User: The target is RusA, a crossover junction endodeoxyribonuclease from Corynebacterium, possibly just one domain of it. Where does this minibinder sit?

Target sequence: MTAPTTTPLLDCFIPGVPATQGSKRHVGNGRLVEMDKKLPTWRETIRLICRTKYKGEPIDAPVFVSVTFYLDRPKRPKFDRPATPGDLDKYMRALGDGLTGVVLKDDARIVHWDARKEYAPDSHMTGAHVTVKNAA

Starting binder: NKEEEYRELFEDFVELAREAFKHFGEKKAVAMLFELLLNSFYKAMLKFFLERKEKEVVKRLSEAMGLSEDKVKKILKEFKEFLQ

The two are predicted to dock like this:
């Protein structure tokens, strides 16, 4: 299978503080709540940026999604890259939900992820660089 | 060139304001724009234009937000305080 087309369907930077989705805490009576309190703001930021950068109908076809999450660097990091709390797949889940209904009909259309966590070069430059390409 | 780079960011910000006000109420849209200003490249850009081209900023955001220029000036006063 050859590489996707050279022109992405979306290529943008989403500024903000990336948040995770799917890390839940029991609050009693069988109820679960999201542990990451920044998640609602982050998802709405994804949607706002994507609505601005992508004007078509949500894509109803297989896609590849590539993302780099730029995370805030602690003063004394244990590693050169953010192998820290905040699982990569949970950042991906928040992004997939944010793309749904705006760029994608359904995040089930994502047949390939190329995802990584990196430290932002500057604490004010956190966010996510996202590309979406047709898989066919 | 910093001015050319900031012009592109300004155009982006105007469109983000338009989309935010189109899809959300004023209170939530303003809050979302505050969150975007936490990113230093929008913050530096808006500071640059407010210091040098405030009339243009007010006019462009008034059109984008669908608000009077007086209302936009009040919102921008809050942003200026935050940008310091």
């Amino acid at each position: 299978m050859t590489a996707p087309t050279t022109t992405p369907l979306l290529d943008c930077f989403i500024p903000g503080v990336p948040a995770t989705q799917g890390s839940k805490r029991h609050v009693g009576n069988g109820r679960l709540v999201e542990m990451d309190k920044k998640l609602p703001t982050w998802r709405e930021t994804i949607r706002l940026i994507c609505r601005t950068k992508y004007k078509g109908e949500p894509i109803d076809a297989p896609v590849f999604v590539s993302v780099t999450f730029y995370l805030d660097r602690p003063k004394r990091p244990k590693f050169d890259r953010p192998a820290t709390p905040g699982d990569l797949d949970k950042y991906m889940r928040a992004l997939g939900d944010g793309l749904t209904g705006v760029v994608l009909k359904d995040d089930a259309r994502i047949v390939h992820w190329d995802a990584r966590k990196e430290y932002a070069p500057d604490s004010h430059m956190t966010g996510a660089h996202v590309t979406v390409k047709n898989a066919a | 060139n910093k001015e050319e780079e900031y012009r592109e960011l300004f155009e982006d910000f105007v469109e983000l304001a338009r989309e935010a006000f189109k899809h959300f109420g004023e209170k939530k849209a303003v809050a979302m724009l505050f969150e975007l200003l936490l990113n230093s490249f929008y913050k530096a850009m808006l500071k640059f234009f407010l210091e040098r081209k405030e009339k243009e900023v007010v006019k462009r955001l008034s059109e984008a937000m669908g608000l009077s220029e007086d209302k936009v000036k009040k919102i921008l006063k809050e942003f200026k305080e935050f940008l310091q």

Advisor: It lies against a helical face of the target running from Thr41 to Lys53, the strand bearing Phe13 and Pro15, and loop residues Lys55, His124 and Met125. All structures and binding effects here are computational estimates, which only experiments could confirm.

User: Each mutant alters the binder and is compared with the running best, initially the starting design. What does p.Leu36Val do?

Advisor: It ranks worse. Leu36, in the binder's second helix, grazes target Pro15, Thr45, Leu48 and Ile49. With the shorter valine, the complex cannot be modelled reliably, so the cause is unclear. The starting design stays.

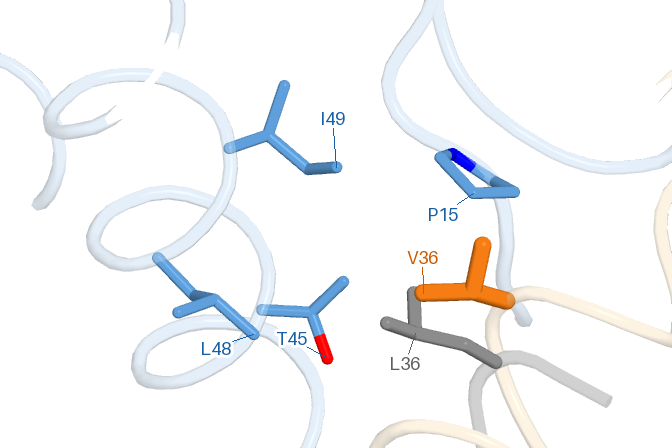
The p.Leu36Val substitution near target Pro15, Thr45, Leu48 and Ile49, with the old side chain gray, the new one orange and target residues blue. These views use one predicted model apiece and draw its polar contacts as dashes; the text follows the consensus of the predictions, so the two can differ.

User: What about p.Leu16Ile, p.Met32Val and p.Phe41Arg together?

Advisor: This mutant is expected to be a much weaker binder, and its placement is uncertain. Originally, Leu16 rests on target Leu48, Ile49 and Thr52; Met32 on target Glu44 and Leu48; and Phe41 on target Phe13, Pro15 and Met125. Shortening Met32 or putting charge against a greasy patch could each hurt, but neither is isolated.

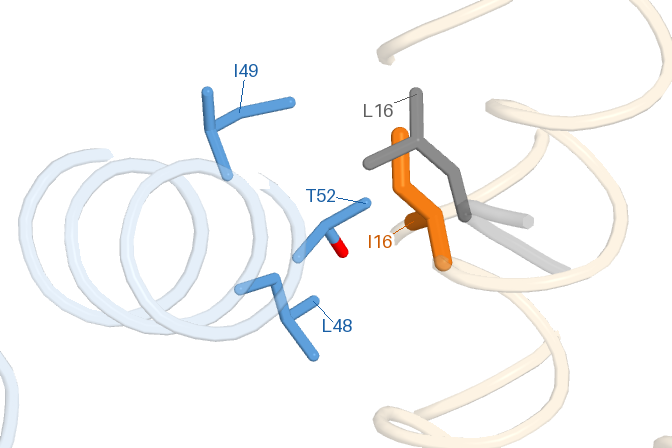
The p.Leu16Ile substitution beside target Leu48, Ile49 and Thr52.

User: And p.Leu16Ile with p.Phe41Ser and p.Leu83Val?

Advisor: That combination outperforms the starting design in silico and becomes the running best. Ile16, in the first helix, keeps leucine's partners, as suits another hydrophobic side chain of equal size. Ser41, in the third helix, only brushes target Met125, and binder Tyr42 loses target Pro15. Position 83 makes no lasting contact either way. The contacts don't explain the gain, but they suggest the ring at 41 is dispensable.

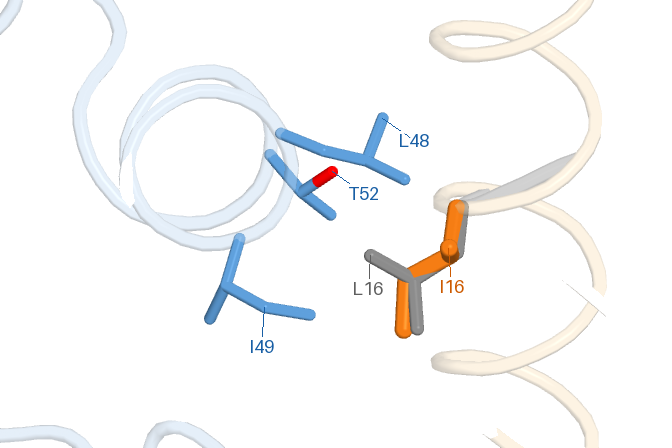
The p.Leu16Ile substitution with target Leu48, Ile49 and Thr52.

User: How do p.Lys28Arg, p.Leu36Phe and p.Ser41Leu fare?

Advisor: They rank far worse, leaving no dependable model of the complex. In the running best, Lys28 forms a salt bridge with target Glu44, Leu36 leans on target Pro15, and Ser41 skims target Met125. Arginine keeps the charge, so added bulk at 36 or 41 is a plausible culprit.

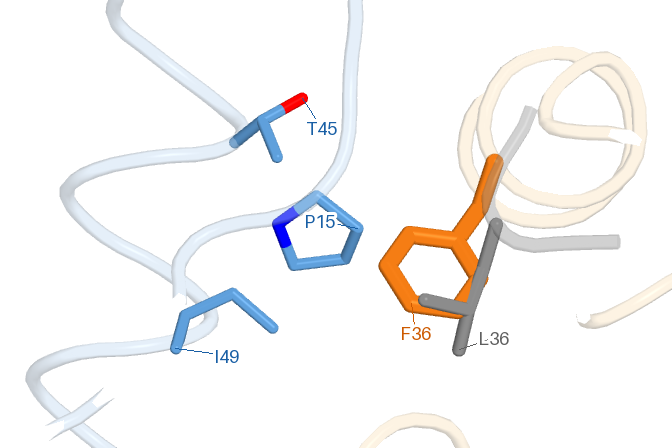
The p.Leu36Phe substitution near target Pro15, Thr45 and Ile49.

User: What happens with p.Leu38Arg?

Advisor: It is predicted to stabilize the complex and is carried forward. Leu38, late in the second helix, hardly reaches target His124, whereas Arg38 makes a backbone hydrogen bond with it. A long polar residue may suit this loop edge better than a hydrophobic one.

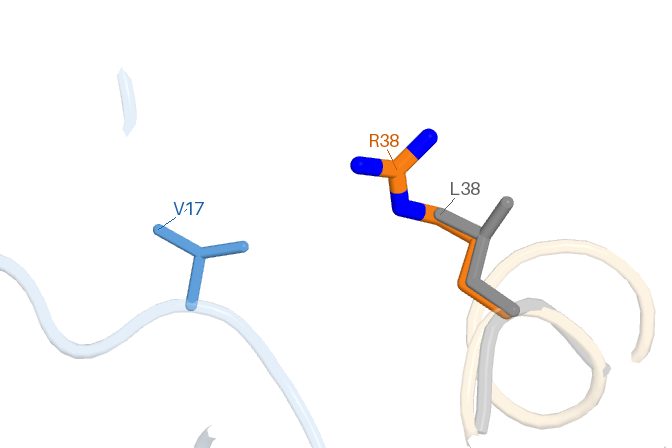
The p.Leu38Arg substitution with target Val17.

User: And p.Asn39His?

Advisor: It underperforms in silico. Asn39, in the loop between the second and third helices, sits against target Pro15. Histidine keeps that contact and adds target Met125, but binder Ser40 loses its main-chain hydrogen bond with target His124. That bond appears to be worth more than the extra packing.

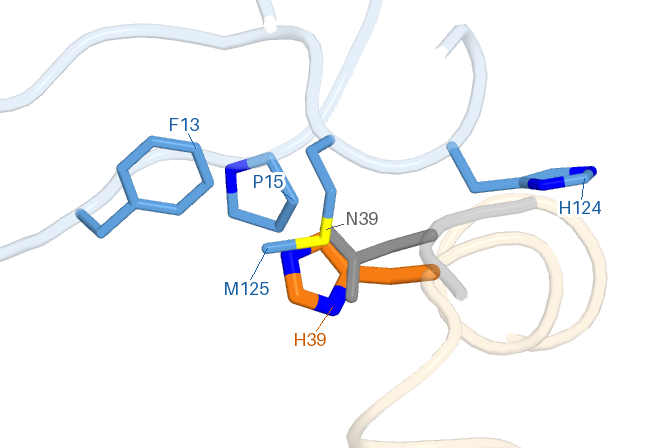
The p.Asn39His substitution among target Phe13, Pro15, His124 and Met125.

User: What about p.Glu35Lys with p.Ser40Pro?

Advisor: The pair is predicted to destabilize the complex greatly, and no trustworthy arrangement emerges. Glu35 lightly touches target Thr41, while Ser40 bonds backbone to backbone with target His124. Proline has no amide hydrogen and restricts the backbone, which could break that link, though the charge reversal may also contribute.

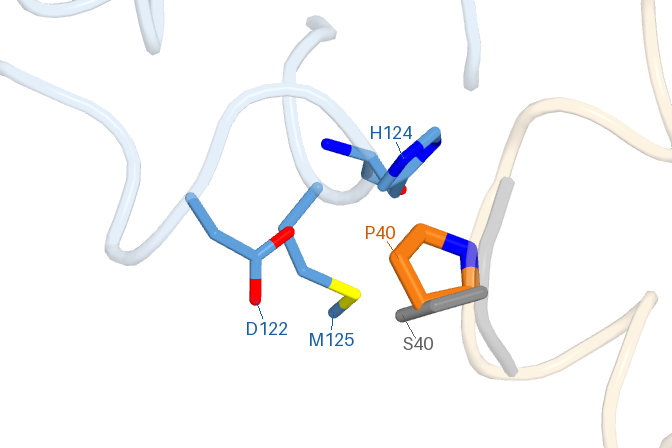
The p.Ser40Pro substitution laid onto the earlier design's pose, near target Asp122, His124 and Met125.

User: How about p.Ala20Met and p.Lys43Ser?

Advisor: This mutant ranks much worse and cannot be placed with confidence. Ala20 nestles against target Leu48, while Lys43 has no regular partner on the target. Methionine may be too large for a space that alanine fits.

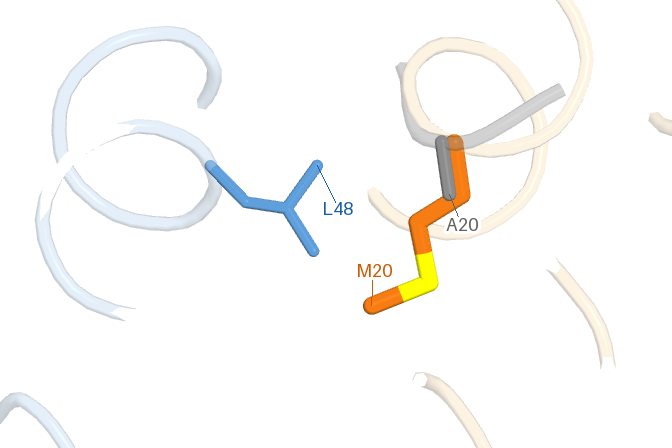
The p.Ala20Met substitution beside target Leu48.

User: And p.Leu36Tyr with p.Arg38Lys?

Advisor: A far weaker binder is expected, with its position unresolved. The substitutions replace Leu36, which meets target Pro15, and Arg38, which bonds to target His124. Both mutants with an aromatic residue at 36 fare badly, hinting at crowding, though each carries other changes.

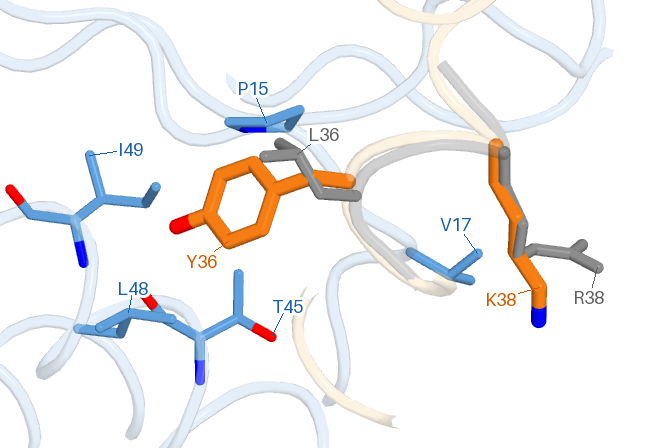
The p.Leu36Tyr and p.Arg38Lys substitutions laid onto the earlier design's pose, near target Pro15, Val17, Thr45, Leu48 and Ile49.

User: What does p.Leu36Val do in the current background?

Advisor: Here it ranks better and joins the running best. Valine keeps leucine's contact with target Pro15, and binder Glu19 gains one with target Arg51. The smaller side chain may let the helices settle differently. Since the same substitution ranks worse in the starting design, its value seems to depend on the substitutions adopted since.

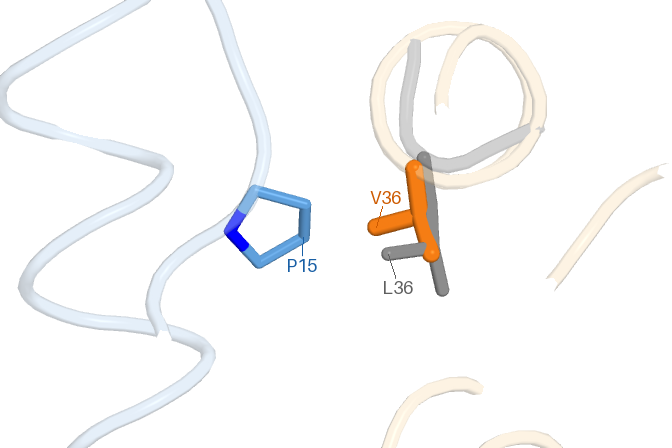
The p.Leu36Val substitution against target Pro15.

User: What about p.Phe24Tyr and p.Val72Thr?

Advisor: Together they outperform the running best in silico, and both are kept. Phe24, in the loop after the first helix, simply lies against target Glu44, while Tyr24 hydrogen-bonds to it. A hydroxyl suits a carboxylate neighbour. The bond from Arg38 to target His124, which comes and goes between models, also reappears. Position 72 stays off the interface, making tyrosine the likelier contributor, though it is not isolated.

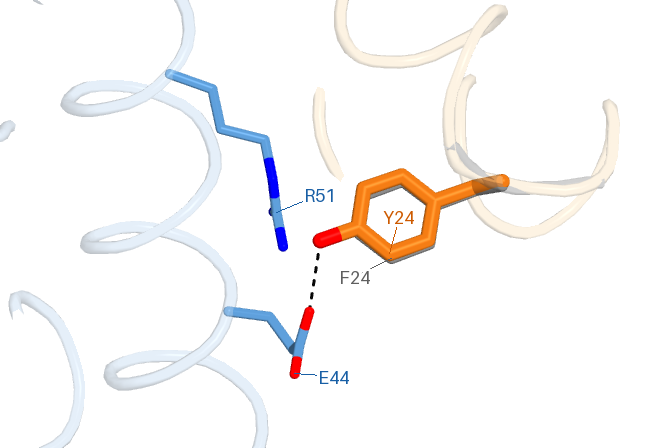
The p.Phe24Tyr substitution with target Glu44 and Arg51.

User: And p.Ile16Phe, p.Glu19Arg and p.Glu35Leu?

Advisor: They underperform badly in silico, with no reliable docked structure. Beforehand, Ile16 fits against target Leu48, Ile49 and Thr52, and Glu35 against target Thr41. Glu19 lies along target Arg51 and Thr52 and forms a salt bridge with target Lys55. Arginine there would face like charges, and phenylalanine may overfill position 16.

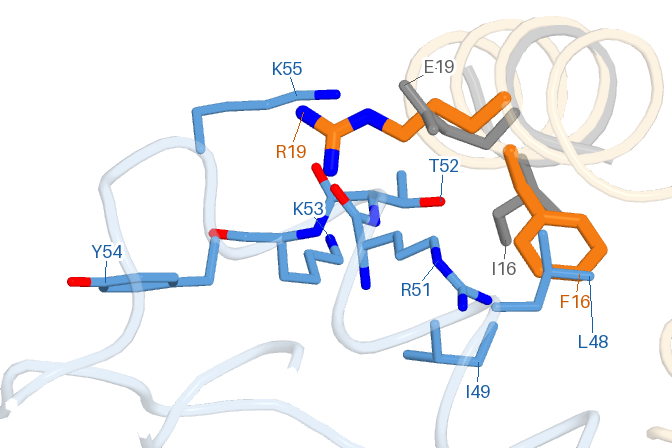
The p.Glu19Arg and p.Ile16Phe substitutions laid onto the earlier design's pose, near target Leu48, Ile49, Arg51, Thr52 and Lys55.

User: How do p.Arg38Val, p.Ser40Val and p.Lys43Val compare?

Advisor: They rank far worse. Val38 gives up the hydrogen bond to target His124 and only grazes it and Ser123. Val40 keeps its main-chain bond and adds contact with target His124 and Met125, while position 43 remains unengaged. Losing arginine may be the cost, or valine's poor fit in helices.

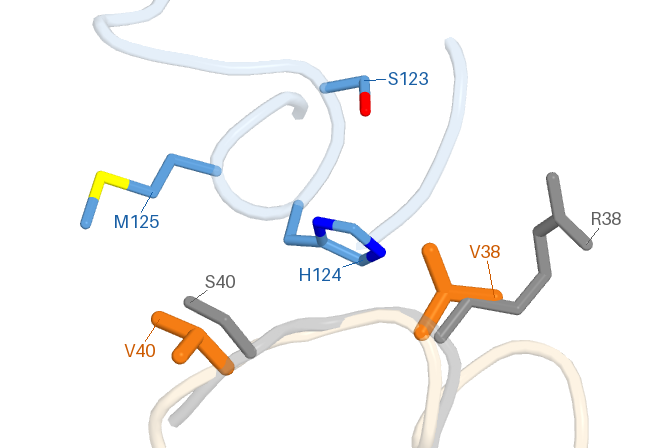
The p.Ser40Val and p.Arg38Val substitutions beside target Ser123, His124 and Met125.

User: What about p.Lys28Glu with p.Lys55Glu?

Advisor: This mutant is expected to be a weaker binder. Lys28, by now only brushing target Glu44, loses that contact as glutamate, and binder Met32 loses target Thr45. The binder's position 55 engages nothing on the target in either form. Repulsion between Glu28 and target Glu44 is a possible cause.

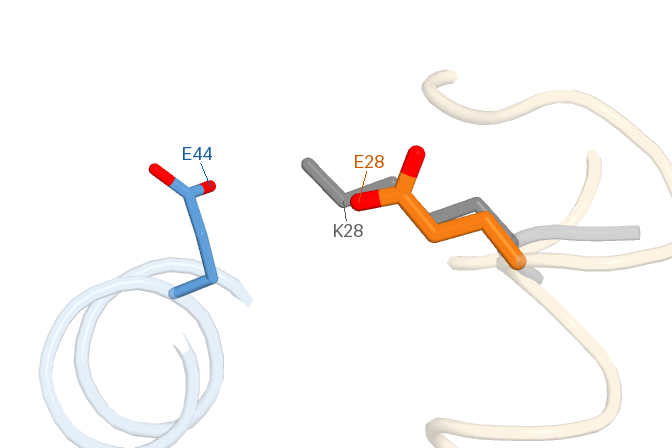
The p.Lys28Glu substitution near target Glu44.

User: And p.Phe48Tyr?

Advisor: It ranks about the same, so the running best stands. Neither ring at this third-helix position has a persistent target contact, so the hydroxyl apparently offers the interface nothing.

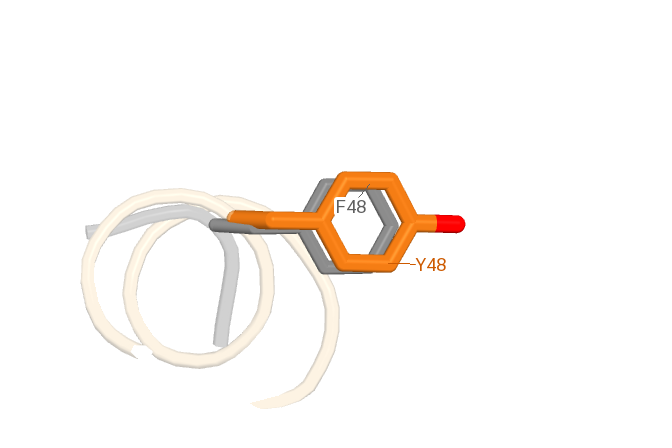
The p.Phe48Tyr substitution, with no target residue close enough to draw.

User: What if p.Val30Ile accompanies p.Phe48Tyr?

Advisor: The pair performs about equally in silico and is not adopted. Both positions stay clear of the target before and after, and these conservative changes seem tolerated.

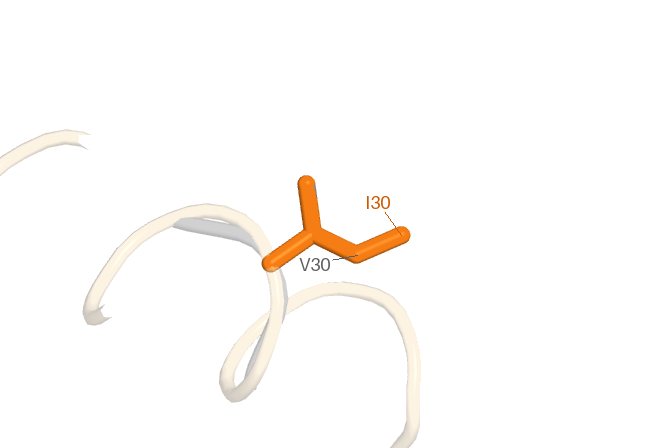
The p.Val30Ile substitution, with no target residue near enough to show.

User: How about p.Glu19Asp and p.Asn39Thr?

Advisor: They are predicted to destabilize the complex considerably. Asp19 keeps the salt bridge with target Lys55 and hydrogen-bonds to target Thr52, but loses glutamate's packing along Arg51 and Thr52. Thr39 only skims target Pro15, where asparagine rests firmly, and His124. Binder Met32 also loses target Thr45, and Arg38 its hydrogen bond. Keeping the charge is not enough here, and side-chain reach and shape may matter too.

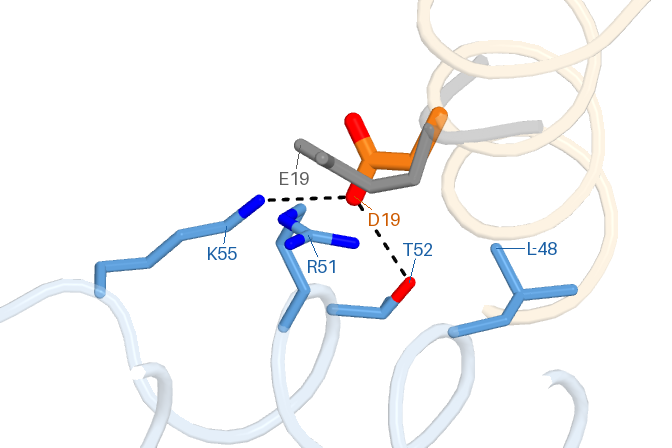
The p.Glu19Asp substitution with target Leu48, Arg51, Thr52 and Lys55.

User: And p.Ile16Leu with p.Asn39Gln?

Advisor: That mutant ranks much worse, and its binding mode is uncertain. It alters Ile16, against target Leu48, Ile49 and Thr52, and Asn39, against target Pro15. Leucine makes those same contacts in the starting design, so suspicion falls more on the longer glutamine, though the two are not separated.

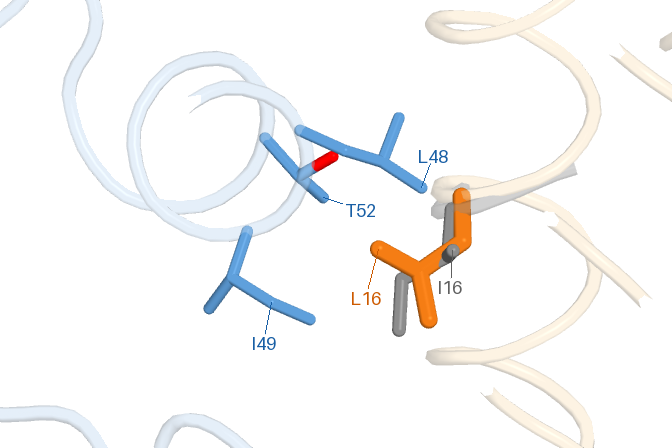
The p.Ile16Leu substitution beside target Leu48, Ile49 and Thr52.

User: Which design comes out best overall?

Advisor: The one carrying p.Leu16Ile, p.Phe24Tyr, p.Leu36Val, p.Leu38Arg, p.Phe41Ser, p.Val72Thr and p.Leu83Val. It ranks far better than the start, and its interface is predicted with confidence.

Final binder: NKEEEYRELFEDFVEIAREAFKHYGEKKAVAMLFEVLRNSSYKAMLKFFLERKEKEVVKRLSEAMGLSEDKTKKILKEFKEFVQ

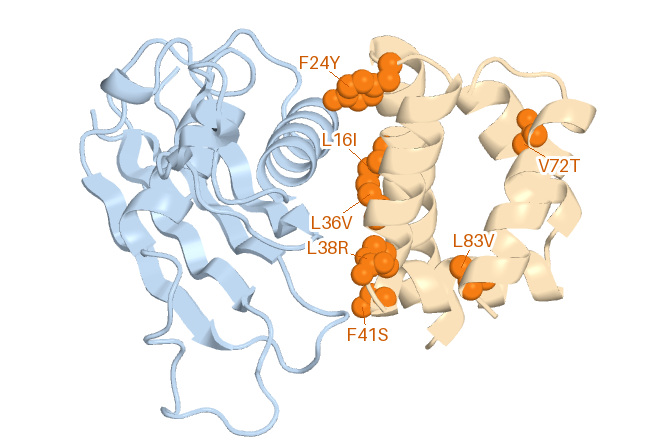
The whole final complex, with the target pale blue, the binder pale orange and side chains that differ from the start as orange spheres.

User: So what does this target want from a binder?

Advisor: The predictions favor a compact hydrophobic centre. Binder Ile16, Ala20 and Met32 cover the target helix around Leu48, and Val36 meets target Pro15, although valine helps only in the later background.

Around that centre, they favor matched polar partners: acidic Asp12 and Glu19 for target Lys53 and Lys55, and the hydrogen-bonding Tyr24 for target Glu44. Binder His23 and Glu35 lie against target Arg51 and Thr41. At the target's His124 loop, they favor Arg38 and an intact main-chain bond from position 40. Asn39 is worth keeping, since every mutant replacing it ranks worse.

They disfavor bulky residues at binder positions 16, 20 and 36, proline at 40, and charge reversals at 19, 28 and 35. These warnings come from combined substitutions, so each is an inference about which change is responsible.